Nanobody mutations at the interface with a DUF3303 protein

The starting design was a 122-residue nanobody seated across a helix, a loop and a strand of its target, a DUF3303 domain-containing protein from Actinomycetes. All structures and binding outcomes here were computational estimates, and none was measured.

Target: MKYVLQWTTRSRGSGQENLATMKRSLEVFSKWTPSATMLQFVSRVDGRGGFAVAETDDPTALAKDCAIFSPFLDFELYPVLDIQEGAATLQAAVDYNESR

Starting nanobody: EVKLVESGGGLVQPGGSLRLSCAASGFTGFLLGMAWYRQTPGKQRDLVADISFILIAKYGDSVKGRFTISRDNTKNTVYLQMNSLKPEDTAVYYCTARELRIRDPDYILYSWGQGTQVTVSS

Predicted starting complex, target first:
């Protein structure tokens, strides 16, 4: 199953505290082994976060990855479909409602 | 295919110095870090030094203060400056690289060089 992850850098302290958080998150990232195939992995140009598209059959493993970074990053996670699957789901709902 | 090419090994007297080099090429993902390990016959490979893509270095306890790892930011080349060499530093030194893979079910690729011999003896 595919997931879209969105994260933002936690910026709730002083400039010095935020810098320490940034340094620590980069150190964790440099040693990190992902638990899912990263189909897209990008950073925001404004430096406030990033996005990934991940694929796994084990959402618990993905949750562990989010937990590893949760001291530094706030995550939003969305289970997603390929657009063909999403369109087929909508068409099925149209068919259901039109048959009634 | 990732290639790691080590150079700079050799024979040196105790108290001497050597500088190892490792050039990495052929990776397609994101190079998270490079490291040096060493192995003596009949023993496991031990971490000597590690440097991340953000230039944070870590050292094994037995080499701390004597060895320095560095990376050329314009090349994918790491160096190990080995000073105050001791006979117990005698080993085969292996360069390693850790690559984050994109669109690959193998998330991390670990690559190893063929090694370079360092011998410290009188």
């Amino acid at each position: 199953m595919k997931y879209v992850l969105q994260w933002t850098t936690r910026s709730r302290g002083s400039g010095q505290e935020n810098l320490a958080t940034m340094k620590r998150s980069l150190e964790v990232f440099s040693k990190w082994t992902p638990s899912a195939t990263m189909l897209q992995f990008v950073s925001r140009v404004d430096g406030r976060g990033g996005f990934a598209v991940a694929e796994t059959d084990d959402p618990t493993a993905l949750a562990k990855d989010c937990a590893i970074f949760s001291p530094f990053l706030d995550f939003e996670l969305y289970p997603v479909l390929d657009i063909q699957e999403g369109a087929a789901t909508l068409q099925a709902a149209v068919d259901y409602n039109e048959s009634r | 295919e990732v290639k790691l090419v080590e150079s700079g090994g050799g024979l040196v007297q105790p108290g001497g110095s050597l500088r190892l080099s490792c050039a990495a090429s052929g990776f397609t993902g994101f190079l998270l870090g490079m490291a040096w390990y060493r192995q003596t016959p009949g023993k496991q490979r031990d971490l000597v030094a590690d440097i991340s893509f953000i230039l944070i270095a870590k050292y094994g306890d037995s080499v701390k203060g004597r060895f320095t790892i560095s990376r050329d930011n314009t090349k994918n080349t790491v160096y190990l400056q080995m000073n105050s060499l001791k006979p117990e530093d005698t080993a085969v030194y292996y360069c390693t690289a850790r690559e984050l893979r994109i669109r690959d079910p193998d998330y991390i690729l670990y690559s190893w060089g063929q090694g370079t011999q360092v011998t410290v003896s009188s």

Numbering is sequential along each chain and follows no antibody scheme. From CDR1 and CDR2, binder F30, L32, F53, I54 and I56 covered L26, E27, F29 and S30 of the target helix, while binder K58 lay near target K31. CDR3 ran from that helix over the loop to the strand: binder R98, L100, I102, R103, Y107 and I108 met the target between S30 and F41. Each variant was made from, and compared with, the best design so far, called the incumbent.

1. L32F+S52T lowered predicted affinity relative to the starting design. Binder L32 in CDR1 had rested against target F29, and S52 in CDR2 had grazed target S30. The variant could not be placed reliably. Both replacements added bulk beside the helix, so crowding was plausible, but neither could be blamed alone.

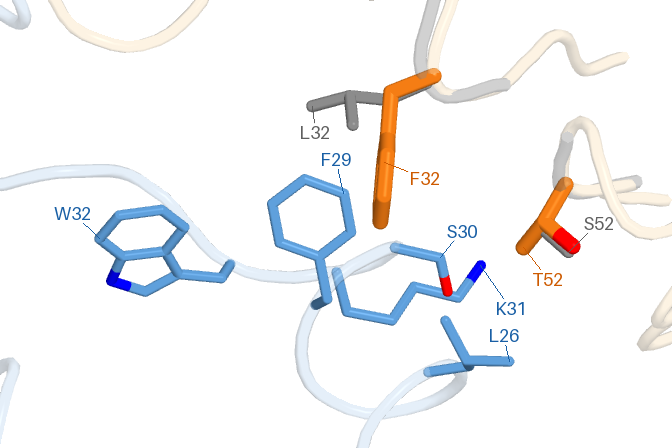
L32F+S52T overlaid on the earlier pose, with old side chains in gray, new ones in orange, and target L26 and F29 to W32 in blue. In every panel, a dashed line is a polar contact in that particular model; the discussion ignores those that don't recur across predictions.

2. For R103D, predicted binding was lower. Binder R103 in CDR3 had shared a backbone-to-backbone hydrogen bond with target M38 and leaned on target L39. Aspartate can make the same backbone bond, so its shorter reach or opposite charge seemed the likelier problem, though there was no dependable pose to check.

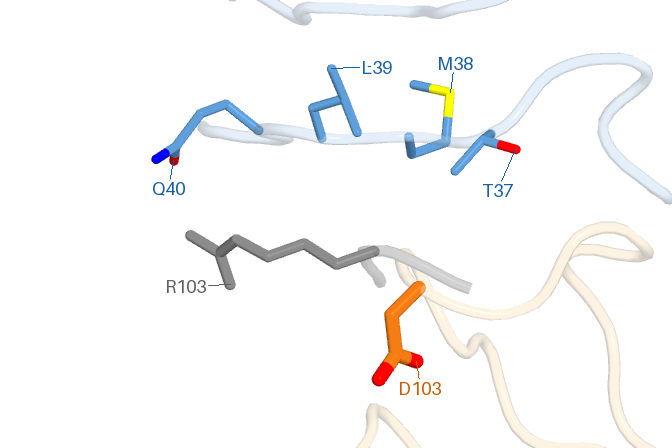
R103D superimposed on the earlier pose, beside target T37 to Q40.

3. R98Q+I108L made modelled binding weaker. In CDR3, binder R98 had hydrogen-bonded to the backbone of target S30, and I108 had covered target T33 and P34. Glutamine gave up charge and length, while leucine moved a branch point. Either might have spoiled the fit, but the new contacts were uncertain.

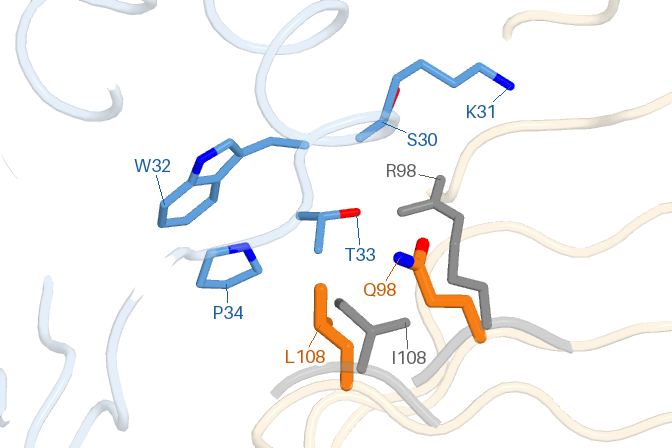
R98Q+I108L laid over the earlier pose, with target S30 to P34.

4. R98D brought a decline in predicted affinity from the incumbent, and no trustworthy pose emerged. This time binder R98 changed alone. Arginine donates hydrogen bonds to backbone carbonyls, which a short, negative aspartate side chain cannot do, so losing the bond to target S30 was a reasonable explanation.

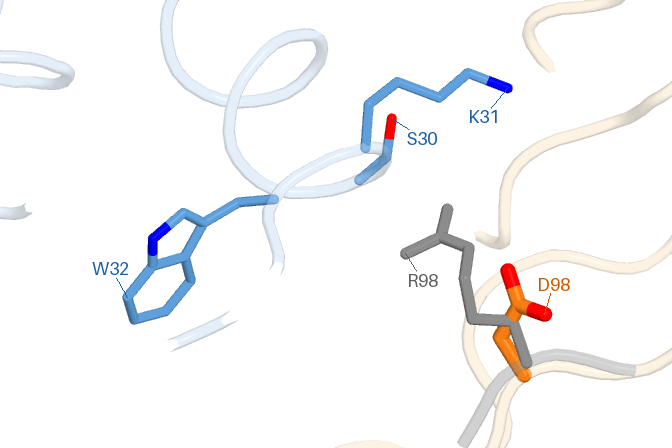
R98D placed on the earlier pose, near target S30, K31 and W32.

5. For K58E+Y107H, computed binding was higher. In CDR2, binder K58 had held a positive charge near target K31; E58 made only slight contact but presumably relieved the repulsion. In CDR3, Y107 had lain along target P34 to T37, hydrogen-bonding to the S35 backbone. H107 covered the same stretch and bonded instead to the target's P34 and T37 backbones and T37 side chain. Either mutation could have helped, and both entered the new incumbent.

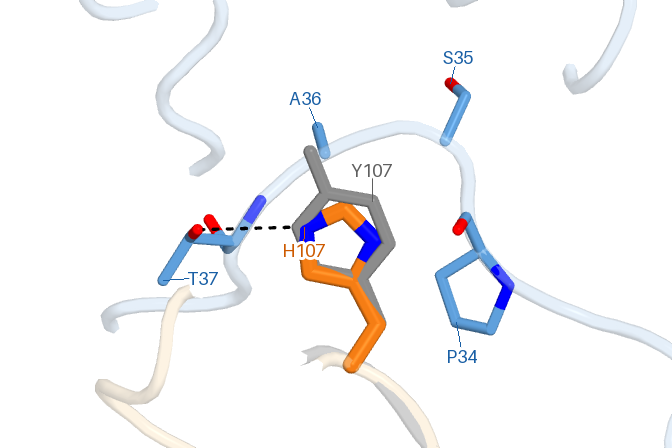
Y107H beside target P34, S35, A36 and T37.

6. F53D+R98Y made predicted binding far weaker, with no reliable placement. Binder F53 had sat against target F29 and S30. Binder R98 by now touched target K31 and hydrogen-bonded to T33 and the backbones of S30, K31 and W32. Putting a charge beside an aromatic ring and removing a versatile hydrogen-bond donor both looked costly, although their effects could not be separated.

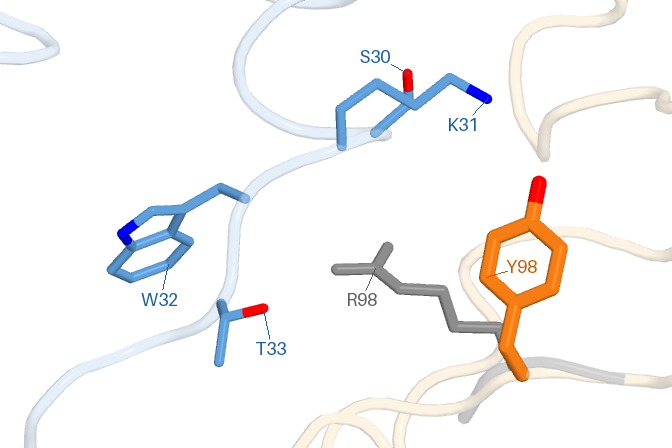
R98Y overlaid on the earlier pose, with target S30 to T33.

7. I56T+H107P improved on the incumbent's predicted affinity. Binder I56 in CDR2 had pressed against target E27, which T56 only brushed. P107 gave up the histidine's hydrogen bonds and kept contact only with target P34. These thinner contacts did not explain the gain. Threonine may have suited a charged neighbor better, or proline may have stiffened CDR3. Both mutations were carried forward.

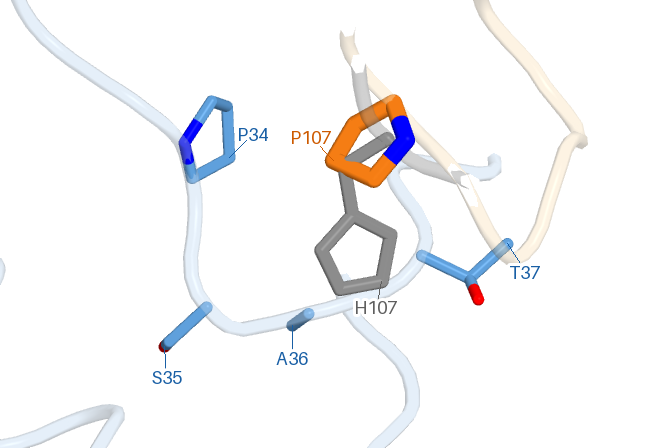
H107P next to target P34 to T37.

8. For F30Q+I102Q, expected binding was lower. Binder F30 in CDR1 had rested on target F29, which Q30 scarcely reached. I102 in CDR3 had spanned target M38, L39 and F41; Q102 kept only F41, adding a hydrogen bond to its backbone. Binder R98 also lost its bond to target T33. The new polar contact apparently did not repay these losses.

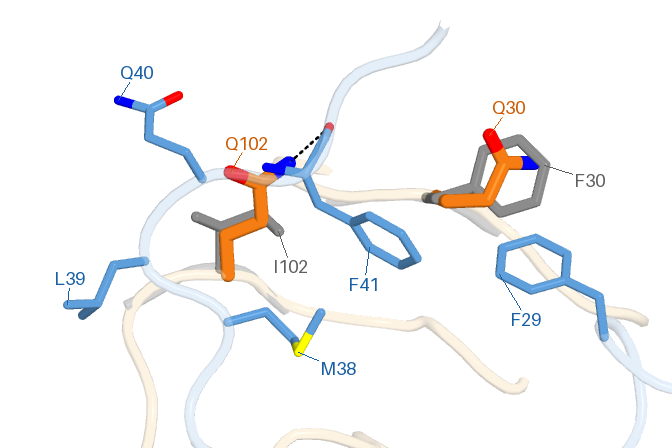
F30Q+I102Q with target F29 and M38 to F41.

9. L100S+R103N weakened computed binding. Binder L100 in CDR3 had bridged target F29, P34 and F41, whereas S100 made no lasting contact. N103 kept the backbone pairing with target M38 and still touched L39, but lost a hydrogen bond to the L39 backbone. Binder R98 also lost contacts with target K31, W32 and T33. Vacating a hydrophobic patch was a plausible cause, though L100S was not tested alone.

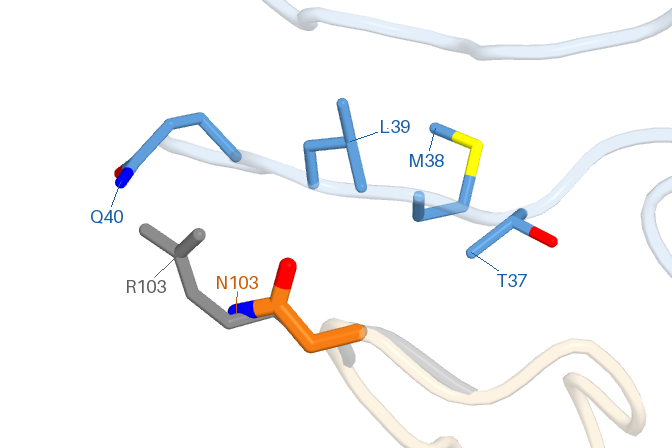
R103N alongside target T37, M38, L39 and Q40.

10. I102V+I108S fell below the incumbent in predicted affinity. Binder V102 merely skimmed the target strand from M38 to F41, and S108 grazed target T33 where isoleucine had covered T33 and P34. Hydrogen bonds from binder R98 to target T33 and from binder R103 to the target L39 backbone also disappeared. Together, the smaller side chains seemed to loosen the seating of CDR3.

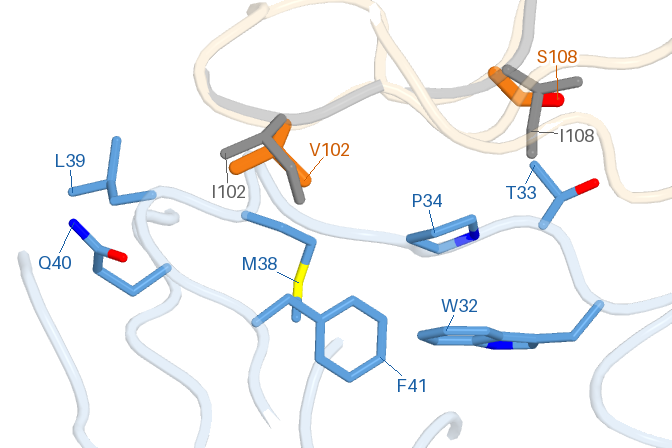
I102V+I108S with target W32 to P34 and M38 to F41.

11. For F53I+P105Y, modelled binding was far lower. Binder F53 had covered target L26, F29 and S30, while P105 in CDR3 had only a glancing contact with target T37. With no credible pose, the cause stayed open: isoleucine may have been a poor substitute for a flat ring, or replacing proline may have reshaped the loop.

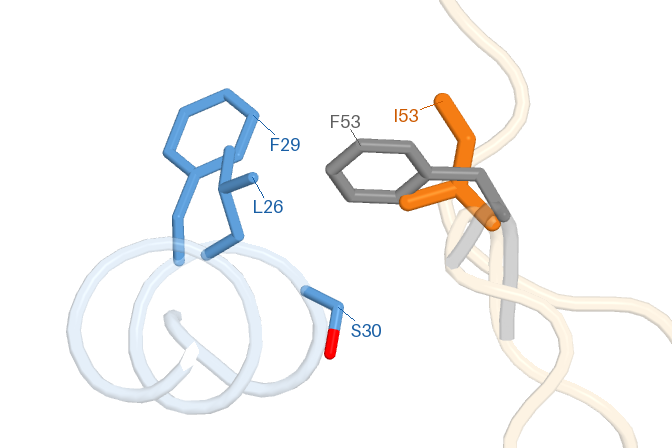
F53I near target L26, F29 and S30.

12. G33R made predicted binding stronger. Binder G33 in CDR1 had made no stable contact, but R33 formed a salt bridge with target E27, hydrogen-bonded to S30 and lay against S30 and K31. It also brought positive charge near target K31, and a salt bridge between that lysine and binder D50 was lost. The new contacts apparently outweighed those costs, and this variant became the incumbent.

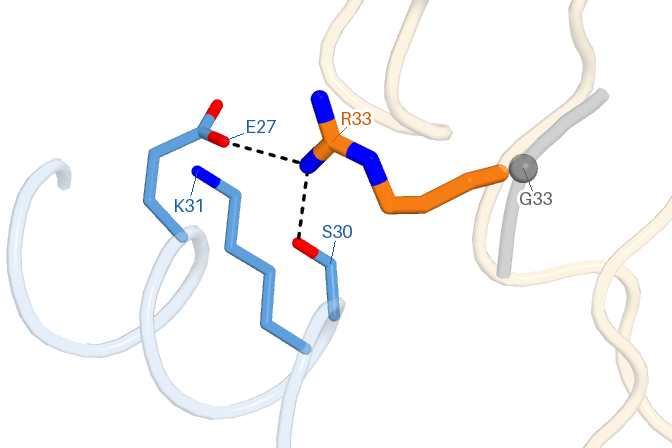
G33R with target E27, S30 and K31.

13. S52H+L100N produced a steep decline in predicted affinity and could not be positioned with confidence. In the incumbent, binder S52 hydrogen-bonded to target E27, and L100 sat among target F29, P34 and F41. Histidine may have crowded the first site, while asparagine offered a polar amide to the nonpolar second one. Either could have driven the drop.

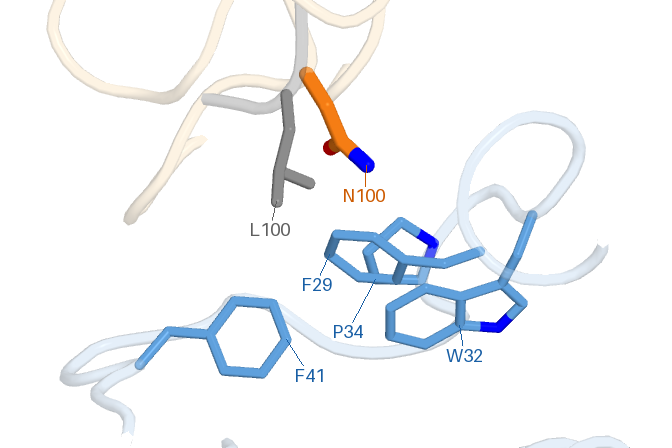
L100N with target F29, W32, P34 and F41.

14. For S52K, computed binding was much lower. Binder K52 rested on target S30 instead of hydrogen-bonding to E27, and binder R33 lost both its salt bridge to target E27 and its contacts with S30. A new contact between binder L100 and target W32 did not compensate. Lysine near a glutamate can look attractive, but here it probably displaced the arginine already serving that site.

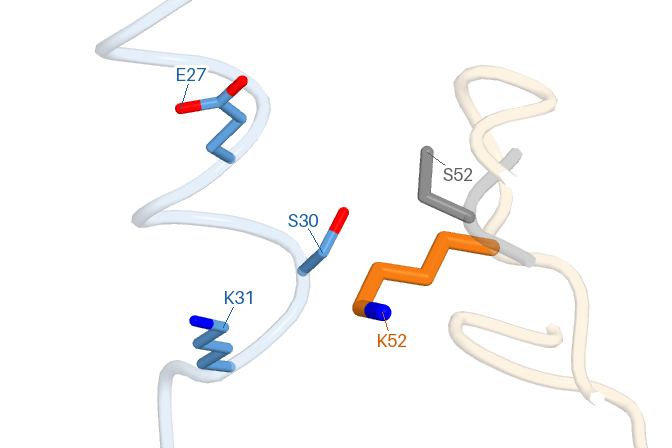
S52K beside target E27, S30 and K31.

15. R98E made expected binding far weaker. Binder E98 held no consistent contact, forfeiting the hydrogen bonds to target T33 and the backbone from S30 to W32. Binder R33 also lost its hold on target S30. As with R98D, the likely reason was that carbonyls at the end of a helix favor a positive donor and repel a carboxylate.

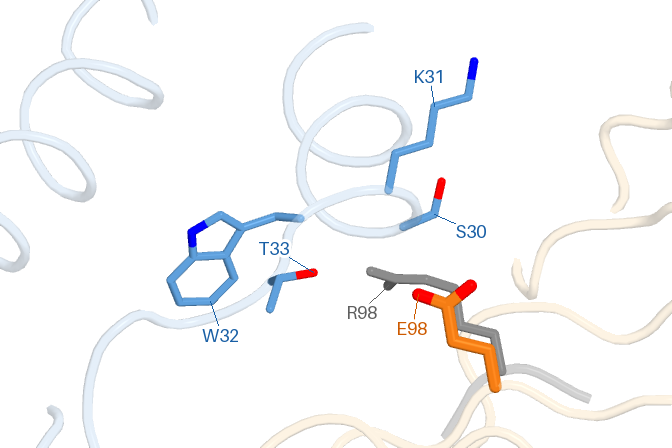
R98E near target S30, K31, W32 and T33.

16. F30I+F53Y reduced predicted affinity relative to the incumbent. Binder I30 lost the contact that F30 had made with target F29, whereas Y53 still covered target L26, F29 and S30. That pointed toward the missing ring at binder position 30, although a penalty from the added tyrosine hydroxyl could not be excluded.

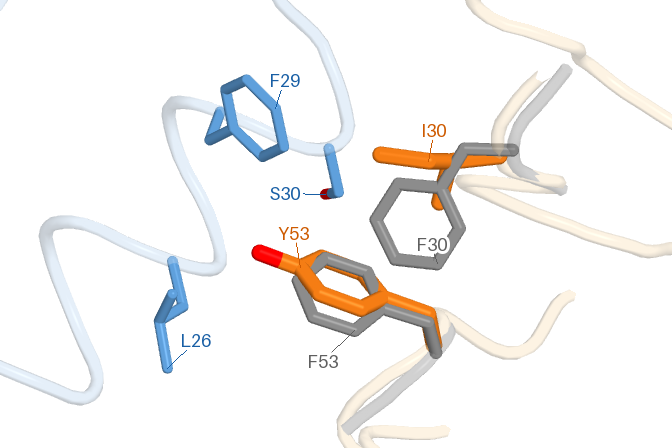
F30I+F53Y with target L26, F29 and S30.

The best design overall was variant 12, which carried G33R+I56T+K58E+Y107P relative to the start. Its predicted binding was far better than the starting design's, and its interface was modelled with moderate confidence. In that final model, binder T56 hydrogen-bonded to target E27 and binder E58 formed a salt bridge with target K31, although both contacts had been marginal when introduced.

Final nanobody: EVKLVESGGGLVQPGGSLRLSCAASGFTGFLLRMAWYRQTPGKQRDLVADISFILTAEYGDSVKGRFTISRDNTKNTVYLQMNSLKPEDTAVYYCTARELRIRDPDPILYSWGQGTQVTVSS

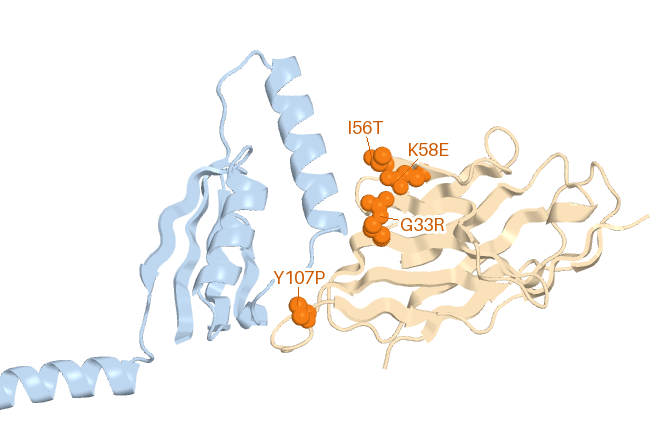
The whole final complex, with the target in pale blue, the binder in pale orange and side chains that differ from the start as orange spheres.

Along the target helix, the predictions favored complementary charges beside a hydrophobic cover. Target E27 was met by a positive binder R33 and the small hydroxyl side chains of S52 and T56, and target K31 by a negative binder E58. Binder F30, L32, F53 and I54 covered the patch around target L26 and F29. Every variant replacing either phenylalanine fared worse, though each also carried another mutation.

In CDR3, the predictions favored arginine at 98 to bond with the target backbone at the helix end, and full-sized aliphatic side chains at 100, 102 and 108 against target F29, P34, M38 and F41. Binder R103 paired with the target strand, and proline was accommodated at 107. The clearest things to avoid, each shown by a single mutation, were acidic residues at binder 98 or 103 and lysine at 52. Paired mutations also argued, less directly, against shrinking the hydrophobic contacts or making them polar.